# Substitutions in an antibody Fv directed at lambda Cro

The target is regulatory protein Cro from Escherichia phage lambda: MEQRITLKDYAMRFGQTKTAKDLGVYQSAINKAIHAGRKIFLTINADGSVYAEEVKPFPSNKKTTA

The starting Fv, numbered sequentially along each chain, is: VH: EVQLVQSGAEVKKPGESLKISCKGSGYTFTDYPIGWVRQMPGKGLEWMGMINPADSDTYYSEKFKVQVTISADKSISTAYLQWSSLKASDTAMYYCARYPKGLYSKDPYWGQGTLVTVSS VL: DIVMTQTPLSLSVTPGQPASISCRSSQSVQLTKGLTFLHWYLQKPGQSPQLLIYEASNRASGVPDRFSGSGSGTDFTLKISRVEAEDVGVYYCMQDLSSPYTFGQGTKVEIK

This is the structural model for those sequences.
């Protein structure tokens, strides 16, 4: 039985800057996501690449403004 | 050669403050997380938390979150564990440890330990 | 929190005899194939903990081949094929997949 790694746990091991590079985002986005407590999980592919998925409530309670 | 050298043993009274140190050498200090582990007399090992010195990101076990402060001064390659008000129950050996970088876990390095004795 | 449970908590072993220590985690410490965040430490009397086995089965540098680790998922075993006097101390399993990182309770190994 295998387990996905959380964004926080990945960043603890690699640092936020490396995590941002691995996911193709700015470091500030990683920092904000961790501090907001977003439920983000990383999958590590056999070739070492990573991608992330977020678990969100449905329906969402937020009404987004541009 | 990688070394973690901790500050010397401390004898303190309840209510006093304390800051113990862990100086890393033989490697790039900001590349690796530093963690702190408590061992109460005759007891097992307890992870307290860790810091990533490059970005000062600090993570705590919930048990220790309000009891201690973990910090680092990367200009002198040193991590710190700090209490604002010691209790007798803080009597323990405290270890720092450099955790492996990334997903592959080989050869963490441990400091020699700092014995903290808190008694009236 | 991932709880690490060791059995037995104490072993008294005749020199030259084998020893076996079990570690069970409350949830998987294995991430994808080949990434296992389960490690074994030995703390000899009066010393800092030292790594014996990393990632379930790999011996750390300088560790004799009488030490071996096995297991996957939530069930792990450390074996000492022939216990020697220098092997006395407390053995801990440890996971570093998920914060807070956690240790087992420890297994004290003594020579009888």
């Amino acid at each position: 039985m295998e387990q996905r790694i959380t964004l926080k746990d990945y960043a603890m091991r690699f640092g936020q800057t490396k995590t941002a590079k691995d996911l193709g985002v700015y470091q500030s986005a990683i920092n904000k996501a961790i501090h907001a407590g977003r439920k983000i999980f990383l999958t590590i592919n056999a070739d070492g690449s990573v991608y992330a998925e977020e678990v969100k409530p449905f329906p969402s309670n937020k009404k987004t403004t541009a | 050669e990688v070394q973690l050298v901790q500050s010397g043993a401390e004898v303190k009274k309840p209510g006093e403050s304390l800051k113990i140190s862990c100086k890393g050498s033989g490697y790039t200090f900001t590349d690796y997380p530093i963690g702190w582990v408590r061992q109460m007399p005759g007891k097992g090992l307890e992870w307290m938390g860790m810091i990533n010195p490059a970005d000062s990101d600090t993570y705590y076990s919930e048990k220790f979150k309000v009891q201690v402060t973990i910090s680092a001064d990367k200009s002198i390659s040193t991590a710190y564990l700090q209490w604002s008000s010691l209790k007798a129950s803080d009597t323990a050996m405290y270890y720092c440890a450099r955790y492996p970088k990334g997903l592959y876990s080989k050869d963490p390095y441990w400091g020699q330990g700092t014995l903290v004795t808190v008694s009236s | 929190d991932i709880v690490m449970t060791q059995t037995p908590l104490s072993l008294s072993v005749t020199p030259g005899q084998p020893a076996s220590i079990s570690c069970r985690s409350s949830q998987s410490v294995q991430l994808t194939k080949g990434l296992t965040f389960l490690h074994w430490y030995l703390q000899k009397p009066g010393q800092s903990p030292q790594l014996l086995i990393y990632e379930a089965s790999n011996r750390a540098s300088g560790v004799p081949d009488r030490f071996s680790g096995s297991g996957s998922g939530t069930d792990f075993t450390l074996k000492i094929s022939r216990v020697e006097a220098e092997d006395v101390g407390v053995y801990y399993c440890m996971q570093d997949l998920s914060s807070p990182y956690t240790f087992g309770q420890g297994t004290k190994v003594e020579i009888k």

All structures and binding changes described here are computed predictions, not experimental observations.

## Heavy-chain D55T and S105D

Heavy-chain Asp55 grazes Cro Gln16, and heavy-chain Ser105 hydrogen-bonds to Cro Arg13. Per the model, substituting threonine and aspartate probably lowers affinity, so the starting design remains the parent. No reliable pose emerges to explain the loss.

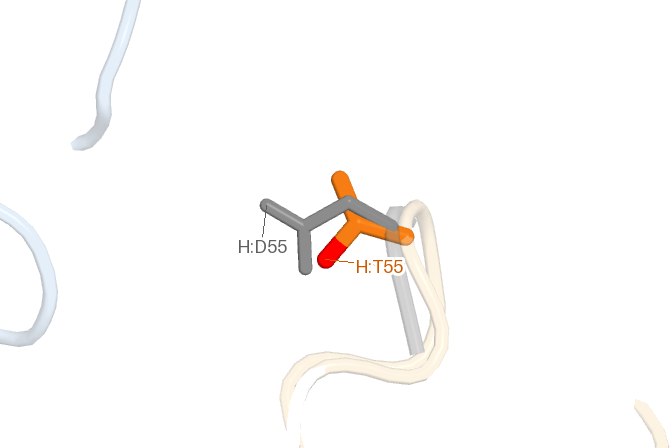
Heavy-chain D55T, with the parent overlaid on the new pose, appears in gray (old) and orange (new), with no Cro residue (otherwise blue) near enough to draw. Dashes in these pictures mark polar contacts in a single prediction; the description keeps to bonds found in a majority of the models.

## Light-chain L97F and S98Q

In CDR-L3, Leu97 rests against Cro Gln3 and Ile5, while Ser98 hydrogen-bonds to Cro Asp9. With both substituted, predicted binding holds, and the parent stays. Phenylalanine keeps only the Gln3 contact, and glutamine hardly reaches Asp9. New backbone hydrogen bonds elsewhere may compensate.

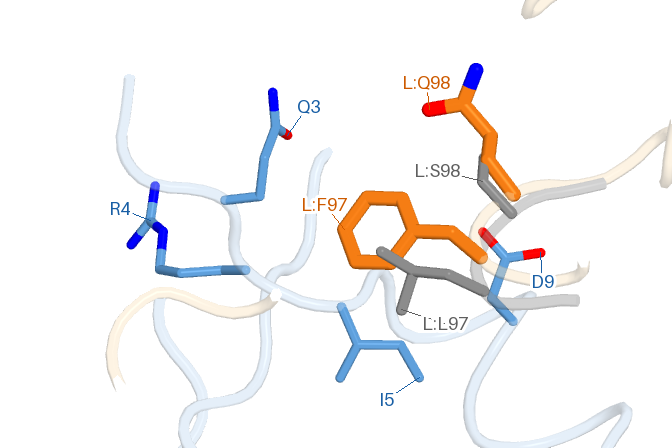
Light-chain L97F and S98Q with Cro Gln3, Arg4, Ile5 and Asp9.

## Heavy-chain L103E and Y104K, light-chain Y101D

Heavy-chain Leu103 contacts Cro Phe14 and Ile44, heavy-chain Tyr104 grazes Cro Arg13, and light-chain Tyr101 lies against Cro Met12. In silico, these substitutions should lower affinity sharply, and they are dropped. The pose is uncertain, but carboxylates plausibly suit those nonpolar partners poorly.

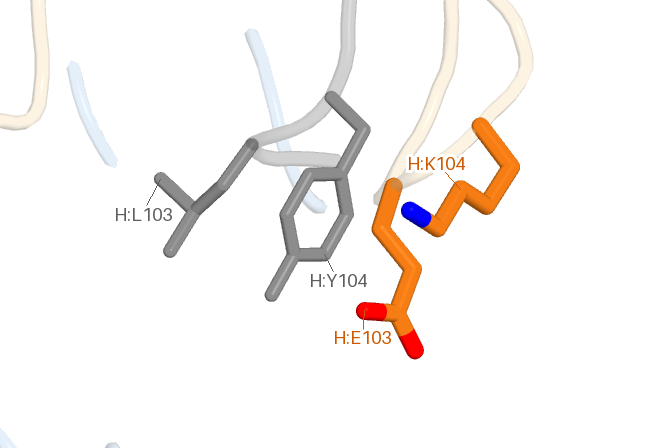
Heavy-chain L103E and Y104K, with the parent overlaid on the new pose and no Cro residue within drawing range.

## Heavy-chain M50V, light-chain S28Q and L97Y

Heavy-chain Met50 touches Cro Met12, light-chain Ser28 bonds to the Cro Met1 backbone, and light-chain Leu97 meets Cro Gln3 and Ile5. Modeling suggests that this combination greatly loosens binding, so the parent stands. Without a dependable pose, the cause remains unresolved.

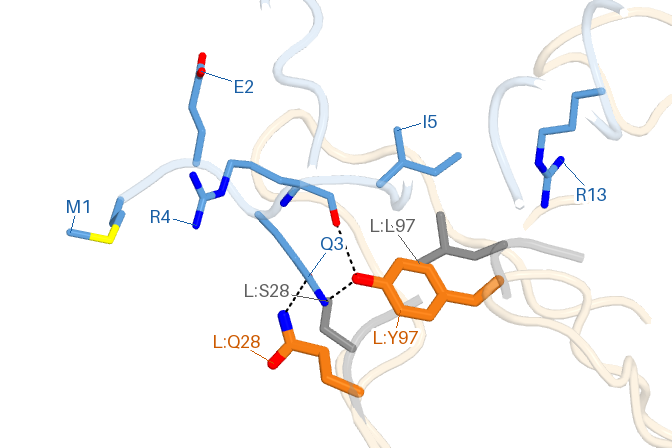
Light-chain L97Y and S28Q with Cro Met1 through Ile5 and Arg13.

## Heavy-chain P33L and D57Q, light-chain L35M

Heavy-chain Pro33 and light-chain Leu35 skim Cro Met12 and Ile44 respectively, while heavy-chain Asp57 hydrogen-bonds to Cro Gln16. The variant keeps its predicted affinity and is not adopted. The Gln16 bond disappears, and light-chain Met35 takes over Cro Phe14 and Ile44 from heavy-chain Leu103, apparently trading one nonpolar partner for another.

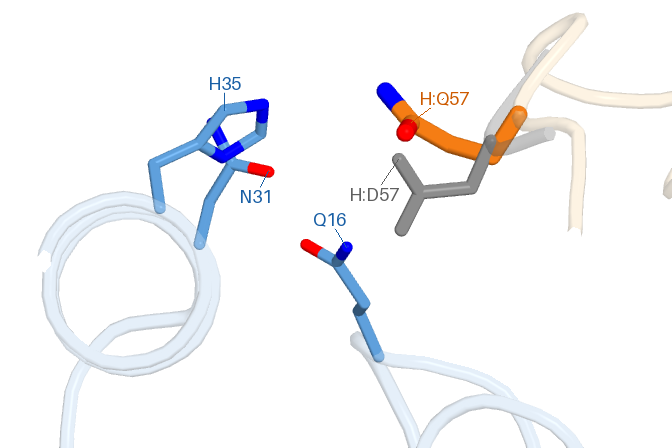
Heavy-chain D57Q with Cro Gln16, Asn31 and His35.

## Light-chain S28Y and L35F

In CDR-L1, Ser28 bonds to the Cro Met1 backbone, and Leu35 skims Cro Ile44. Per the model, two aromatic replacements probably do not alter affinity, and the parent stays. Tyrosine keeps the bond and leans on Cro Met1 and Glu2, while phenylalanine meets Ile44. Hydrogen bonds lost elsewhere may cancel these gains.

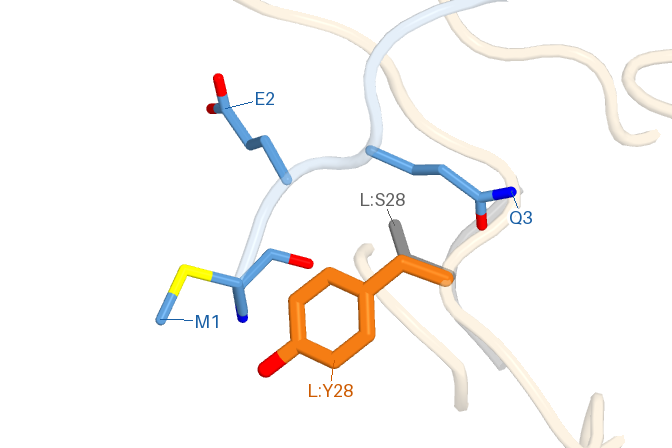
Light-chain S28Y with Cro Met1, Glu2 and Gln3.

## Heavy-chain Y59M, light-chain T32Y

Heavy-chain Tyr59 lies against Cro Lys8 and Met12, and light-chain Thr32 just reaches Cro Glu2 and Ile44. With these substitutions, predicted binding worsens, and neither is kept. Methionine retains both partners, and the new tyrosine bonds to the Cro backbone from Ile44 to Ala46. However, heavy-chain Trp47 leaves Cro Met12 and other hydrogen bonds break, perhaps outweighing the additions.

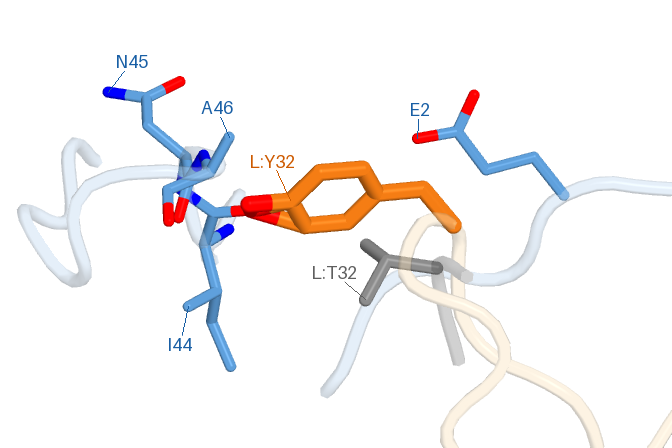
Light-chain T32Y with Cro Glu2, Ile44, Asn45 and Ala46.

## Heavy-chain N52F, D57N and L103P

In the heavy chain, Asn52 bonds to the backbone of Cro Ala11 and Met12, Asp57 bonds to Cro Gln16, and Leu103 contacts Cro Phe14 and Ile44. In silico, this design should lower affinity, so it is discarded. Asparagine preserves the Gln16 bond, but phenylalanine offers only packing and proline loses Ile44. Either change could contribute.

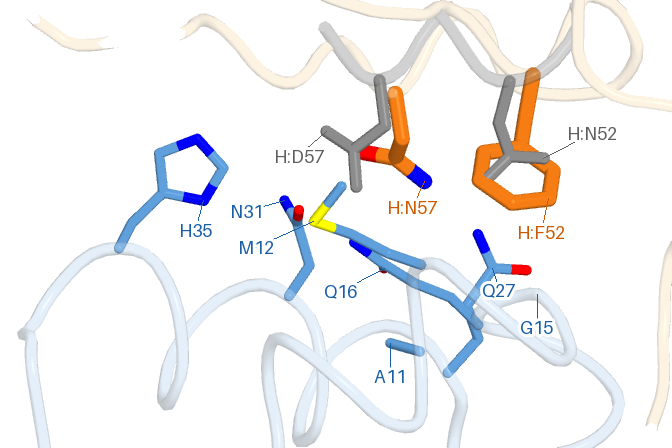
Heavy-chain N52F and D57N with Cro residues including Ala11, Met12, Gly15 and Gln16.

## Heavy-chain D55E, light-chain Y101W

Heavy-chain Asp55, in CDR-H2, grazes Cro Gln16, and light-chain Tyr101 contacts Cro Met12. The modeled complex suggests that this pair slightly tightens binding, and the design becomes the parent. Tryptophan keeps the Met12 contact. Glutamate, one methylene longer than aspartate, bonds to the backbone of Cro Gln16 and Thr17 and to the Thr17 side chain. That reach may help, although hydrogen bonds are lost elsewhere and neither substitution is tested alone.

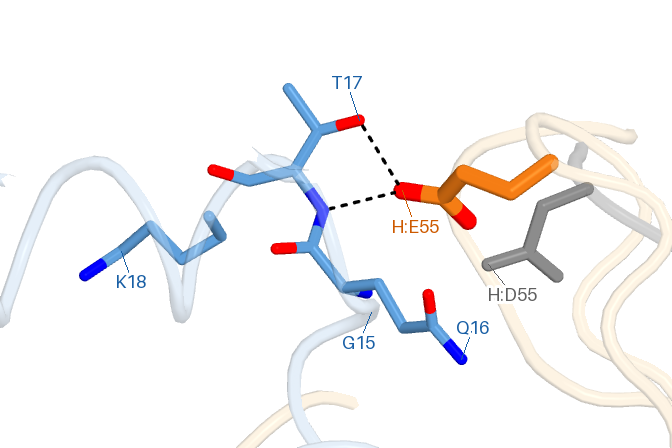
Heavy-chain D55E with Cro Gly15, Gln16, Thr17 and Lys18.

## Heavy-chain G102K, light-chain L31H and T32N

Heavy-chain Gly102 bonds through its backbone to Cro Arg13. Light-chain Leu31 contacts Cro Arg4 and Ile5, and light-chain Thr32 contacts Cro Glu2. The variant keeps its computed affinity, leaving the parent unchanged. Lysine gives up the Arg13 bonds, but histidine and asparagine both bond to the Cro Ile44 backbone, a possible compensation.

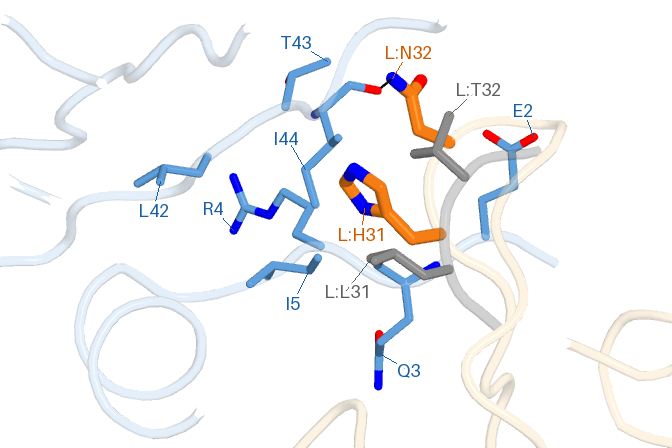
Light-chain L31H and T32N with Cro Glu2 through Ile5 and Leu42 through Ile44.

## Heavy-chain K101Q, light-chain Q30R and F37L

Heavy-chain Lys101 grazes Cro Arg13, light-chain Phe37 presses against that arginine, and light-chain Gln30 pairs backbones with Cro Gln3. Per the model, these substitutions probably leave affinity unchanged, and none is retained. Glutamine bonds to the Cro Phe14 backbone, leucine keeps Arg13, and the new arginine forms a salt bridge with Cro Glu2. These polar gains may only repay the cost of displacing water.

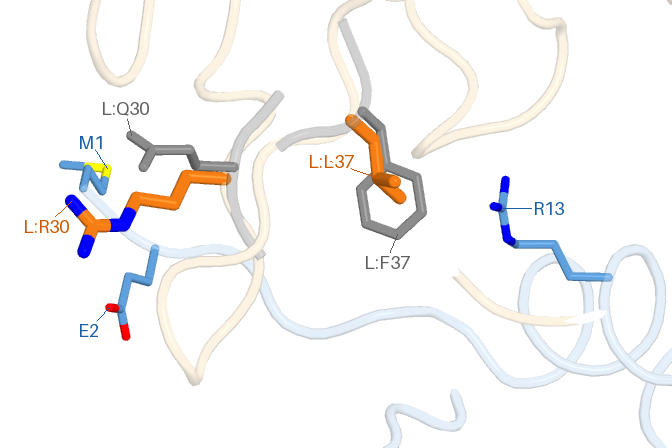
Light-chain Q30R and F37L with Cro Met1, Glu2 and Arg13.

## Heavy-chain Y99R, light-chain Q30L and W101Y

Heavy-chain Tyr99 has no consistent partner on Cro, light-chain Gln30 pairs backbones with Cro Gln3, and light-chain Trp101 touches Cro Met12. With all three substituted, predicted binding improves, giving a new parent.

Leucine keeps the backbone bond and adds packing against Cro Met1 and Glu2, a plausible source of the gain. The restored tyrosine still meets Met12. Heavy-chain Arg99 sits near the similarly charged Cro Arg13, so its contacts suggest no benefit.

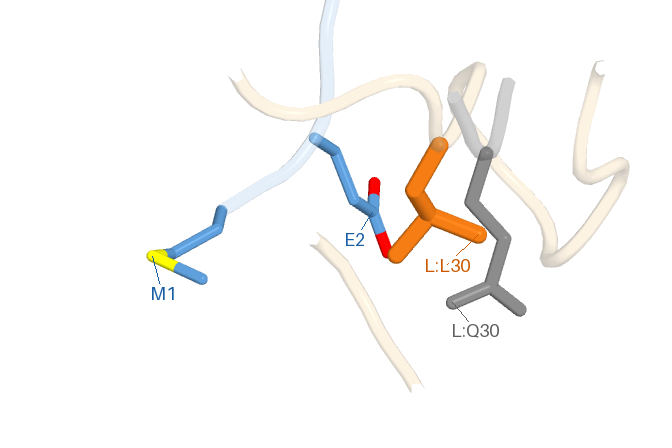
Light-chain Q30L with Cro Met1 and Glu2.

## Heavy-chain E55T, light-chain S98Y and S99R

Heavy-chain Glu55 bonds to Cro Gln16 and Thr17. Light-chain Ser98 skims Cro Asp9, while light-chain Ser99 makes a backbone bond to Asp9 and touches Cro Met12. In silico, this design should lower affinity severely, and it is dropped. The pose is unreliable, but threonine may lack the reach, and bulky replacements for the serines may crowd the interface.

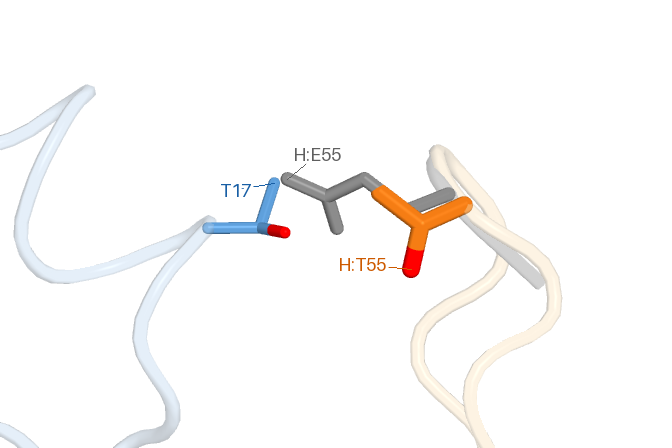
Heavy-chain E55T with Cro Thr17, the parent overlaid on the new pose.

## Heavy-chain Y59S and L103I, light-chain L97R

Heavy-chain Tyr59 contacts Cro Lys8, Met12 and Gln16, heavy-chain Leu103 meets Cro Phe14 and Ile44, and light-chain Leu97 touches Cro Gln3. The modeled complex suggests much looser binding, so the parent stands. Serine retains only Met12 and isoleucine only Phe14. Arginine bonds to Cro Gln3 and the Arg4 backbone, apparently too little to repay the lost packing.

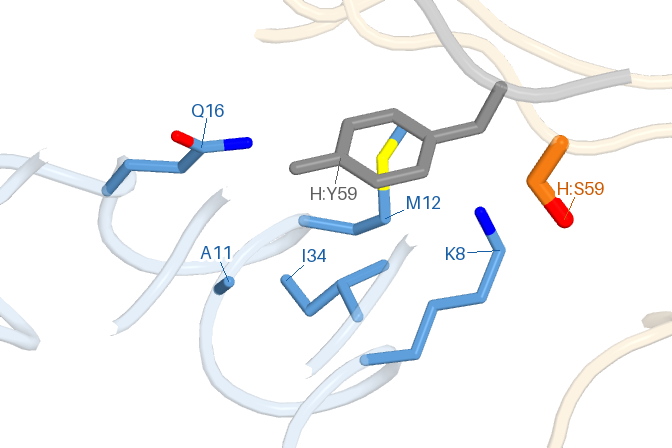
Heavy-chain Y59S with Cro Lys8, Ala11, Met12, Gln16 and Ile34.

## Heavy-chain P33F, Y104K and K106L

In the heavy chain, Pro33 of CDR-H1 skims Cro Met12, Tyr104 grazes Cro Arg13, and Lys106 makes no lasting contact. The variant gains predicted affinity and becomes the parent.

Phenylalanine settles against Cro Met12 and Arg13, while the other two positions stay peripheral. Heavy-chain Arg99 also gains a bond to the Met12 backbone. The ring may fill space that leucine at this position did not, although its contribution is not isolated.

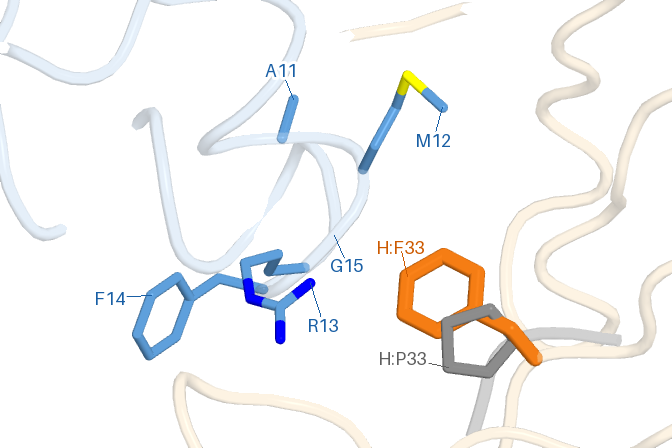
Heavy-chain P33F with Cro Ala11 through Gly15.

## Light-chain L30Q and Y101W

Light-chain Leu30 touches Cro Glu2 and pairs backbones with Cro Gln3, while light-chain Tyr101 contacts Cro Met12. Per the model, restoring these earlier residues probably lowers affinity slightly, and the parent stays. Tryptophan keeps Met12, but glutamine loses steady contact, consistent with leucine helping to seat CDR-L1.

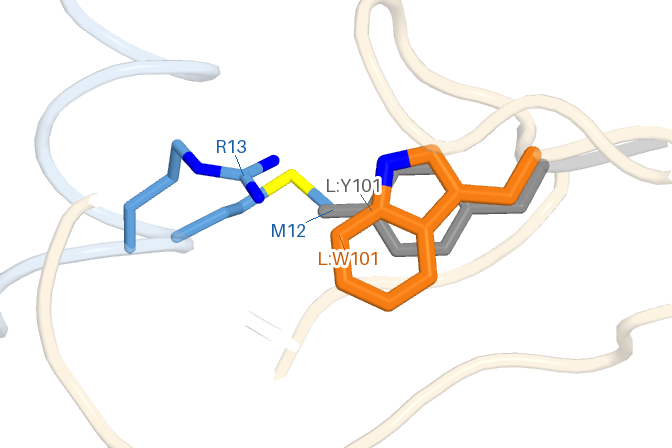
Light-chain Y101W with Cro Met12 and Arg13.

## Heavy-chain D57Y, light-chain L30N and L31S

Heavy-chain Asp57 rests on Cro Gln16, and light-chain Leu30 and Leu31 together span Cro Glu2 to Ile5. With these substitutions, predicted binding worsens, and the parent is retained. Tyrosine extends to Cro Gln27 and Asn31, but the new asparagine disengages and serine touches only Cro Gln3. Reduced packing along the Cro N terminus is a likely cause.

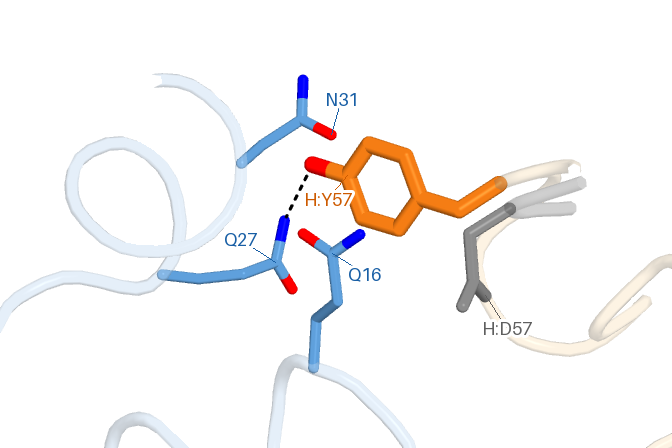
Heavy-chain D57Y with Cro Gln16, Gln27 and Asn31.

## The accumulated substitutions

The best design carries heavy-chain P33F, D55E, Y99R, Y104K and K106L with light-chain Q30L. It is predicted to bind far better than the starting Fv, with a confidently modeled interface.

Its sequence is: VH: EVQLVQSGAEVKKPGESLKISCKGSGYTFTDYFIGWVRQMPGKGLEWMGMINPAESDTYYSEKFKVQVTISADKSISTAYLQWSSLKASDTAMYYCARRPKGLKSLDPYWGQGTLVTVSS VL: DIVMTQTPLSLSVTPGQPASISCRSSQSVLLTKGLTFLHWYLQKPGQSPQLLIYEASNRASGVPDRFSGSGSGTDFTLKISRVEAEDVGVYYCMQDLSSPYTFGQGTKVEIK

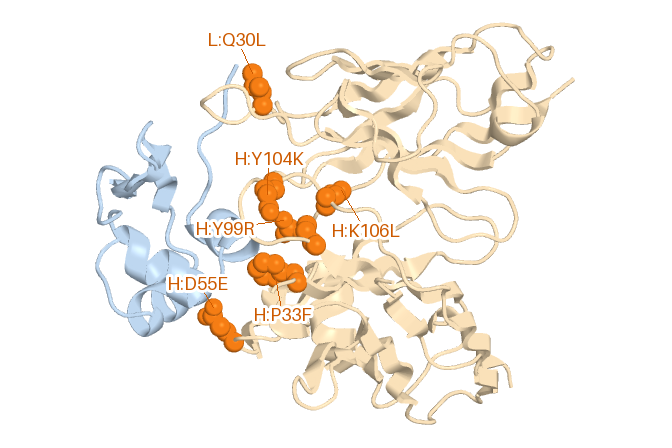
The final complex, with Cro pale blue, the Fv pale orange and side chains that differ from the start as orange spheres.

## What Cro wants from a binder

The predictions favor an interface centered on Cro Met12 and Arg13. Aromatic and nonpolar side chains surround the methionine: heavy-chain Phe33, Trp47, Met50 and Tyr59, and light-chain Tyr101. The arginine takes a salt bridge from light-chain Asp96, backbone bonds from heavy-chain Gly102, and packing from heavy-chain Phe33 and light-chain Phe37.

Around this center, the favored designs use a long carboxylate at heavy-chain position 55 to reach Cro Gln16 and Thr17. They place leucine at heavy-chain 103 against Cro Phe14 and Ile44, and leucines at light-chain 30 and 31 along the Cro N terminus.

The predictions disfavor combinations that put acids against the nonpolar patches, shrink the side chains around Cro Met12, or enlarge both light-chain Ser98 and Ser99. Extra contacts at the rim do not reliably raise predicted affinity. Because every design changes several residues, these preferences for individual positions remain inferences.